# Editing a nanobody against an SRPBCC family protein

The site on this SRPBCC family protein posed a mixed chemical problem. Its strands carried glutamates interspersed with arginines, and the adjoining loops offered alanine, proline, histidine and exposed backbone. A binder had to negotiate both charge and shape, while paying for the water it displaced from polar groups.

Target sequence: MPGRLRHFELRLETPLPAPIAWARILDLRAHDRLIPFTHIIEGLASADELRPGHRFVACTLLTRVGFRGRLLGFNDVMTFEEIEPPEEAHAGHARIVKSGKLVRGSIEVTVSPGRGDGAGRNENRPTPGSTVRWSQDFGLARFPGIVGLAAFAVAGPAYWVTLKRLLRG

Starting nanobody (VHH): QVQLVESGGGLVQPGRSLRLSCAASGYSRPFIVMAWYRQAPGKQRELVASITIYGDTAYADSVKGRFTISRDNGKNTVYLQMNSLKPEDTAVYYCNVKRGLYWGQGTQVTVSS

Structure prediction before any mutation:
Amino acid sequence: MPGRLRHFELRLETPLPAPIAWARILDLRAHDRLIPFTHIIEGLASADELRPGHRFVACTLLTRVGFRGRLLGFNDVMTFEEIEPPEEAHAGHARIVKSGKLVRGSIEVTVSPGRGDGAGRNENRPTPGSTVRWSQDFGLARFPGIVGLAAFAVAGPAYWVTLKRLLRG
Amino acid sequence: QVQLVESGGGLVQPGRSLRLSCAASGYSRPFIVMAWYRQAPGKQRELVASITIYGDTAYADSVKGRFTISRDNGKNTVYLQMNSLKPEDTAVYYCNVKRGLYWGQGTQVTVSS
Repeated sequence: MPGRLRHFELRLETPLPAPIAWARILDLRAHDRLIPFTHIIEGLASADELRPGHRFVACTLLTRVGFRGRLLGFNDVMTFEEIEPPEEAHAGHARIVKSGKLVRGSIEVTVSPGRGDGAGRNENRPTPGSTVRWSQDFGLARFPGIVGLAAFAVAGPAYWVTLKRLLRG
Repeated sequence: QVQLVESGGGLVQPGRSLRLSCAASGYSRPFIVMAWYRQAPGKQRELVASITIYGDTAYADSVKGRFTISRDNGKNTVYLQMNSLKPEDTAVYYCNVKRGLYWGQGTQVTVSS
């Protein structure tokens, strides 16, 4: 039986316009720089280079130090299944599916212009800012459920911190 | 396989309201973003509003404050409540999912005295 998938959902509001927020949160080179112990070892790209079928691999290292030895870690193999950047008045959406042997699940990303109807500014001007939603099913195969639960408990906060850092100007 | 069925268009006087509906079917997952576009005679199709499965909405400036997009996720249906209609809103209104990939056949909205 495949390991359990657990769901977490992050909602972030940013003063950045939707195209800018999108470019930042899907900048795989920035992800590589900002996530501790995790590096994008394949498929580095900026958001504007992404296309359906784009494959990338994030490796989380369990050790950082090796003298000519092996680095212990595990791979999260991901592919963009859908990618539709935001436009004026149209939310952007990306779907990323995980297809590795260990890390399973999927990610749905949306970036919506504005902050919603009730907080709008002048009707004749674009509302500054955008809402980012990061919805993820996450699980580890081949481990006891307690290990998957522990990884899940870390994953949500780690992604939240990373996304906040990506959205800072 | 994806089908979009639009309804609710018609002829109305300026200042009145219409409510458009679009029921989507034939897709194995819920549509994350649903949108309304419109095309007036002689003009290019333009985006009117979009809504995510989470309820996040966005509107073209020309309709802000007058139009409200909503959805019923259980029915995979998107709505456009159009209030304070103006002659400039006259157009064929199209439901869209998967941006540019799946379109409904359109419903005519005509606003005239």

All structures and outcomes here were computed, and none was checked by experiment. Numbering runs sequentially along each chain and follows no antibody scheme. Each variant was compared with the parent, meaning the best design up to that point.

## S50T

In the binder's CDR2, S50 hydrogen-bonded to the backbone of target A89 and A91 and rested against H90. With threonine there, computed binding was essentially unchanged, and the parent stayed.

T50 kept the H90 contact and the A91 bond but lost the bond to A89. Binder Y37 gained a hydrogen bond to H90, which may have offset this and a few lost packing contacts nearby.

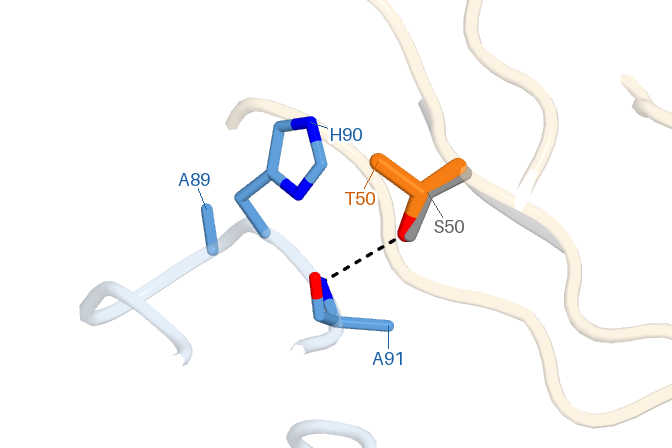
S50T beside target A89, H90 and A91, with the old side chain in gray, the new one in orange and target residues in blue. Throughout, dashed lines are the polar contacts of just the one model drawn; a bond that most other predictions lack is treated as absent in the text.

## V33N

Binder V33, in CDR1, lay against target H90 and A91. The asparagine variant was predicted to bind worse and was dropped.

N33 kept both contacts and even added a hydrogen bond to the A91 backbone. However, binder L47 and S50 lost their packing against H90, and I32 came away from target E108. The polar contacts gained here and elsewhere probably did not repay the cost of putting an amide in a nonpolar spot.

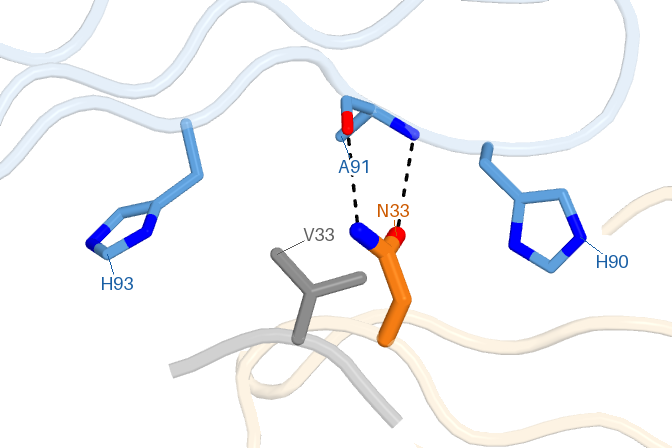
V33N with target H90, A91 and H93.

## S50N

This edit offered an amide in place of the binder hydroxyl that bonded to the backbone of target A89 and A91. Computed binding went up, and S50N became the parent.

N50 kept both bonds and the H90 contact, while binder K98 gained a salt bridge to target E84. That bridge had also appeared with V33N, so it was not a sufficient explanation. The amide may simply have met the loop backbone with better geometry.

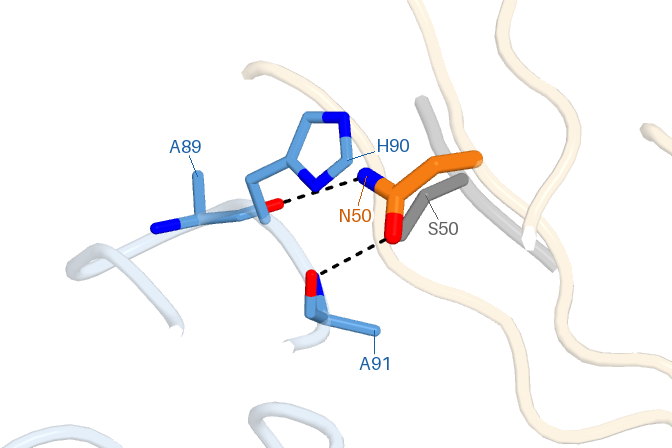
S50N next to target A89, H90 and A91.

## I32F

The binder's CDR1 residue I32 leaned on target H93. Phenylalanine was expected to hurt badly and was not kept.

The complex no longer had a reliable modelled arrangement, so there were no new contacts to read. A rigid ring plausibly needed more room than this strand surface allowed.

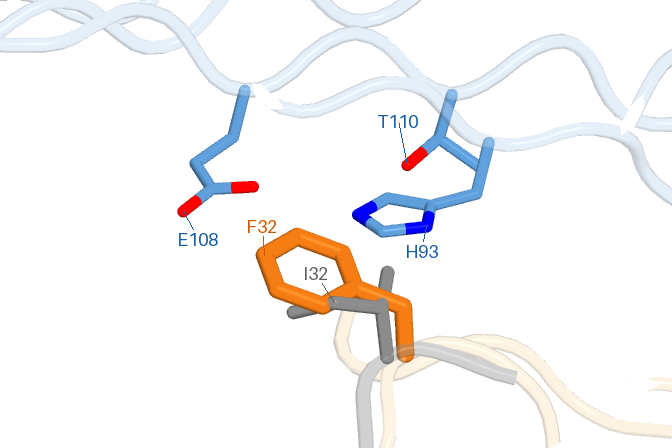
I32F near target H93, E108 and T110.

## N50H

Histidine replaced binder N50, which bonded to the backbone of target A89 and A91 and touched H90. Computed binding fell sharply, leaving the parent in place.

No trustworthy binding mode emerged. Histidine can form hydrogen bonds, but its ring was probably too bulky or wrongly angled for this loop.

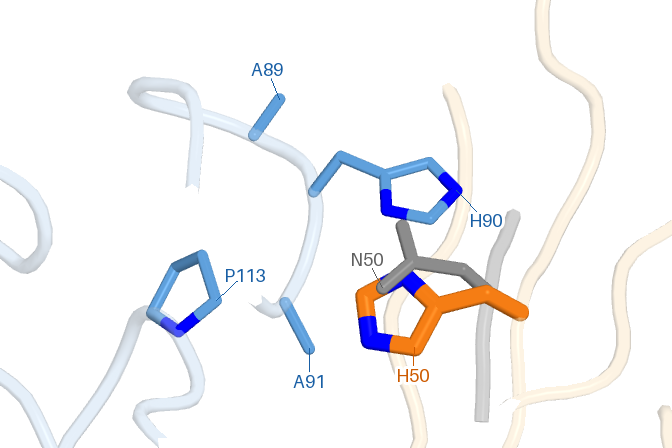
N50H with target A89, H90, A91 and P113.

## T52Y

Binder T52, in CDR2, only grazed target A91, T110 and S112. The tyrosine variant was predicted to bind far worse and was discarded.

It could not be placed on the target with confidence. Light contact evidently did not guarantee spare room, and the large ring may have crowded the strand or disturbed CDR2.

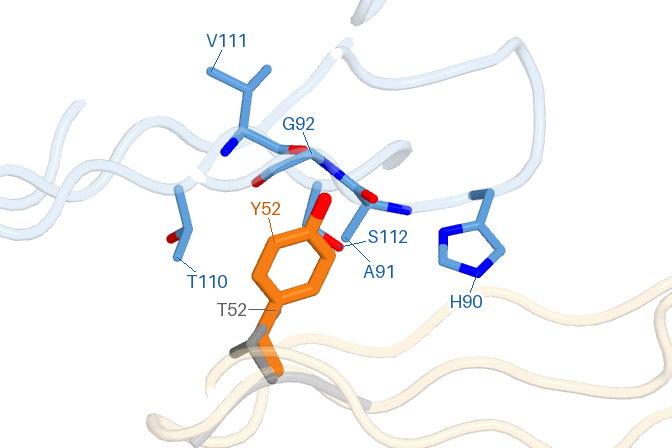
T52Y laid onto the earlier design's pose, with target H90, A91, G92, T110, V111 and S112.

## T52N

Asparagine was a much smaller change to the same binder threonine, which skimmed target A91, T110 and S112. It too brought a large drop in computed binding, so T52 stayed.

Again the pose was uncertain, and bulk alone could not account for both results. Threonine's branched shape or hydroxyl may have supported CDR2, though its sparse target contacts did not settle this.

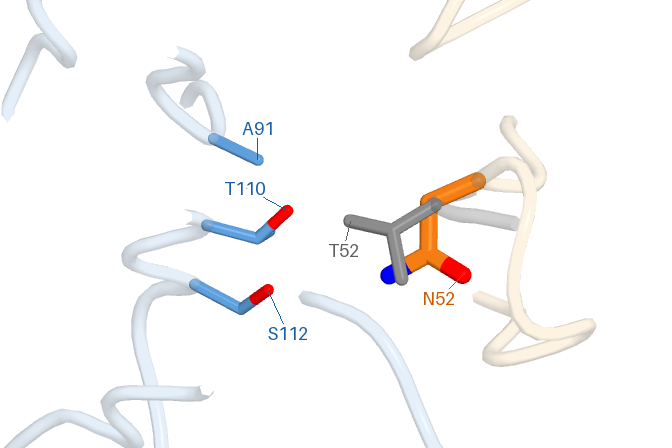
T52N beside target A91, T110 and S112.

## R29N

In CDR1, binder R29 formed salt bridges with target E82 and E108, while lying against the like-charged R95. Asparagine was expected to hurt severely, and the arginine was retained.

The prediction gave no dependable complex. Any relief from repulsion by R95 was apparently outweighed by giving up the glutamate pairing.

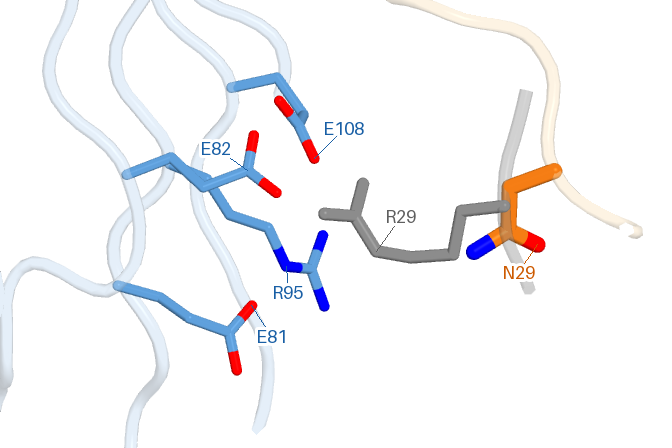
R29N laid onto the earlier design's pose, with target E81, E82, R95 and E108.

## R29Q

Glutamine offered a longer neutral replacement for binder R29, the partner of target E82 and E108. Computed binding again went down steeply, and the parent was unchanged.

Q29 held no consistent contact with the target. Binder K98 also lost its salt bridge to E84, and R99 its bond to the E84 backbone. Together, the two amides suggested that this position needed positive charge, probably along with arginine's reach.

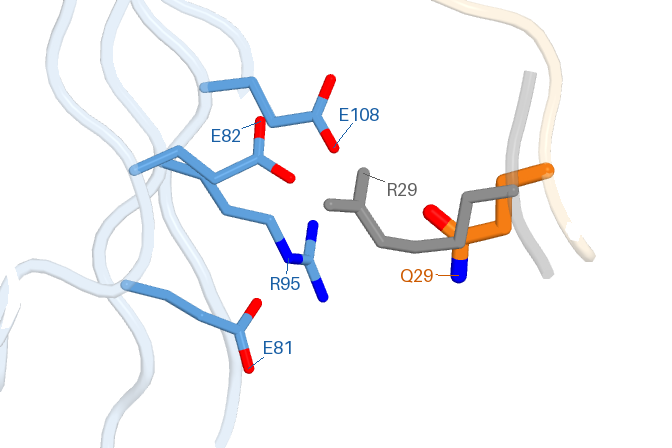
R29Q with target E81, E82, R95 and E108.

## V33I

In the current parent, binder V33 contacted target A91. Isoleucine, one carbon larger, was expected to help, and V33I was carried forward alongside S50N.

I33 extended across A91, G92 and H93, although binder K98 lost its bridge to E84. Considered with V33N, this suggested that the spot rewarded nonpolar coverage more than an extra hydrogen bond.

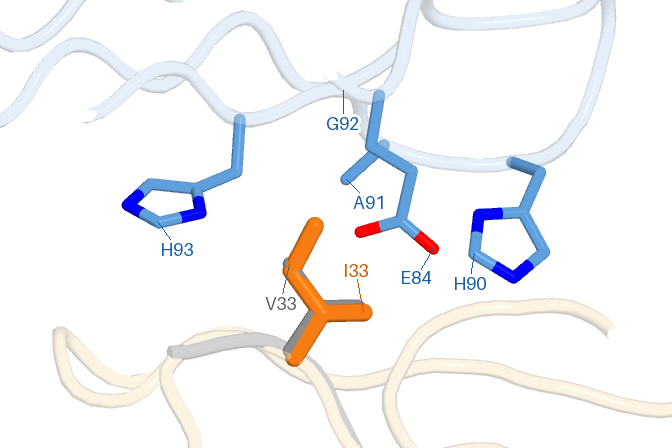
V33I among target E84, H90, A91, G92 and H93.

## N50T

Threonine returned to binder position 50, this time replacing the asparagine that bonded to the backbone of target A89 and A91. The variant was predicted to bind worse and was set aside.

T50 still touched H90 but made neither backbone bond, which likely explained the decline. This fitted the earlier results, in which threonine had only matched serine and asparagine had surpassed it.

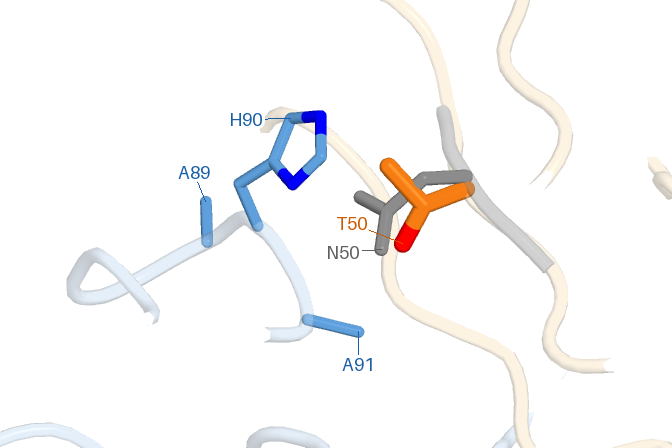
N50T beside target A89, H90 and A91.

## K98T

Binder K98, in CDR3, formed a salt bridge with target E82. Threonine lowered computed binding greatly and was not adopted.

No well-defined complex was obtained. A short, neutral side chain could not replace the ion pair, so E82 seemed to need this lysine as well as binder R29.

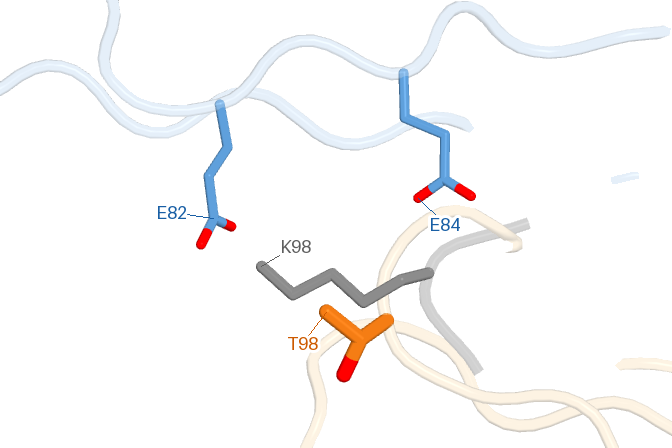
K98T laid onto the earlier design's pose, with target E82 and E84.

## T57P

The binder's CDR2 residue T57 brushed target S112, P113 and P126. With proline, computed binding rose, and T57P joined the parent.

P57 itself made only slight contact, now including E123, and the larger changes were among its neighbors. Binder Y54 reached target S135, D56 shifted its packing from S112 to T131, and Y59 gained a hydrogen bond to the E123 backbone. Proline restricts backbone rotation and may have held this stretch in a better-fitting shape.

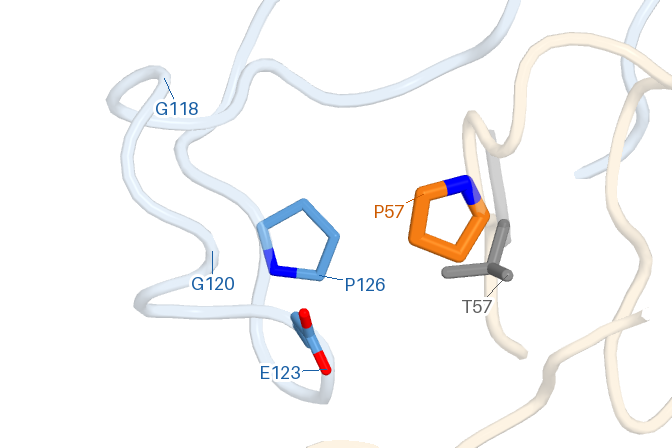
T57P with target G118, G120, E123 and P126.

## R99F

Binder R99, in CDR3, formed a salt bridge with target E87 and hydrogen-bonded to H90 and the backbone of P85 and A91. It also lay against E84 and H90. Phenylalanine was predicted to bind much worse and was rejected.

The modelled placement became unreliable. A phenyl ring supplies neither charge nor hydrogen-bond donors, so it presumably left this polar network unsatisfied.

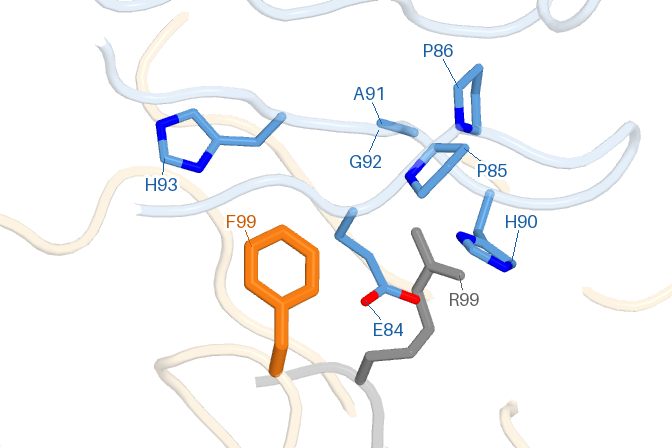
R99F among target E84, P85, P86, H90, A91, G92 and H93.

## N50L

Leucine resembles asparagine in shape, but lacks the amide with which binder N50 bonded to the backbone of target A89 and A91. Computed binding dropped a long way, and N50 remained.

The variant had no credible pose. Covering backbone polar groups without giving them a partner was the likely cost.

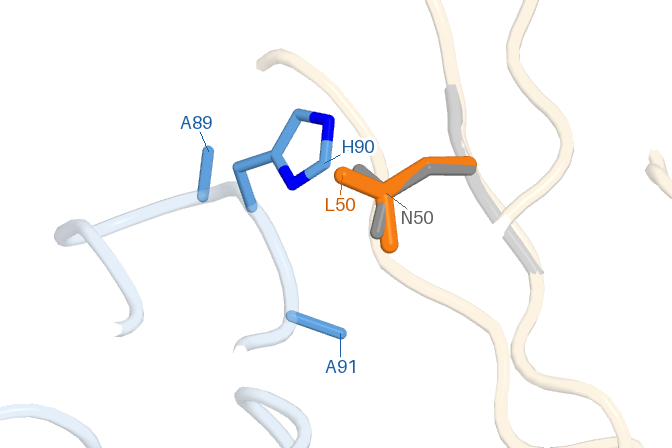
N50L laid onto the earlier design's pose, with target A89, H90 and A91.

## The resulting design

The best design overall was V33I+S50N+T57P. It was predicted to bind far better than the start, with a confidently modelled interface. Beyond the CDRs, binder L47 lay against target A89 and H90, while the backbones of K64 and G65 hydrogen-bonded to R125 and N124, respectively.

Final sequence: QVQLVESGGGLVQPGRSLRLSCAASGYSRPFIIMAWYRQAPGKQRELVANITIYGDPAYADSVKGRFTISRDNGKNTVYLQMNSLKPEDTAVYYCNVKRGLYWGQGTQVTVSS

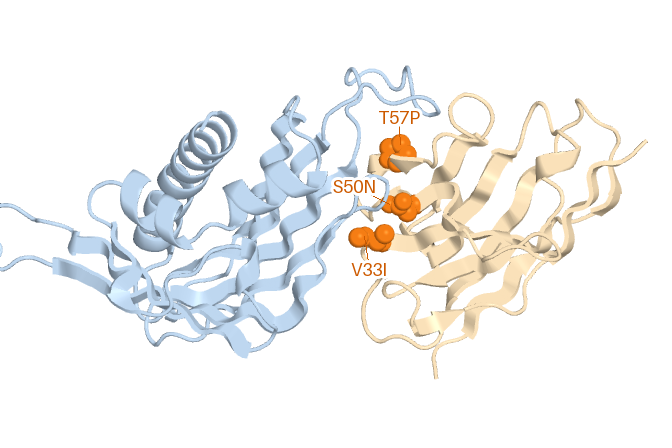
The whole final complex, with the target in pale blue, the binder in pale orange and side chains that differ from the start as orange spheres.

## What this target wants from a binder

The predictions favored long, positively charged side chains facing the target's glutamates: binder R29 for E82 and E108, K98 for E82, and R99 for E87 and the nearby loop backbone. Every neutral replacement tried at these positions was strongly disfavored.

Around target A89 to H93, they favored a compact hydrogen-bonding residue at binder position 50, ideally asparagine, and branched aliphatic residues at 32 and 33, with isoleucine at both. In CDR2 they favored threonine at 52 and proline at 57. Nearby Y54, D56 and Y59 contacted the target's strands and the loop around E123, though they were never edited.

The changes to avoid, going by these predictions, were aromatic rings at binder positions 32, 50 and 52, asparagine at 33 or 52, and a nonpolar side chain at 50.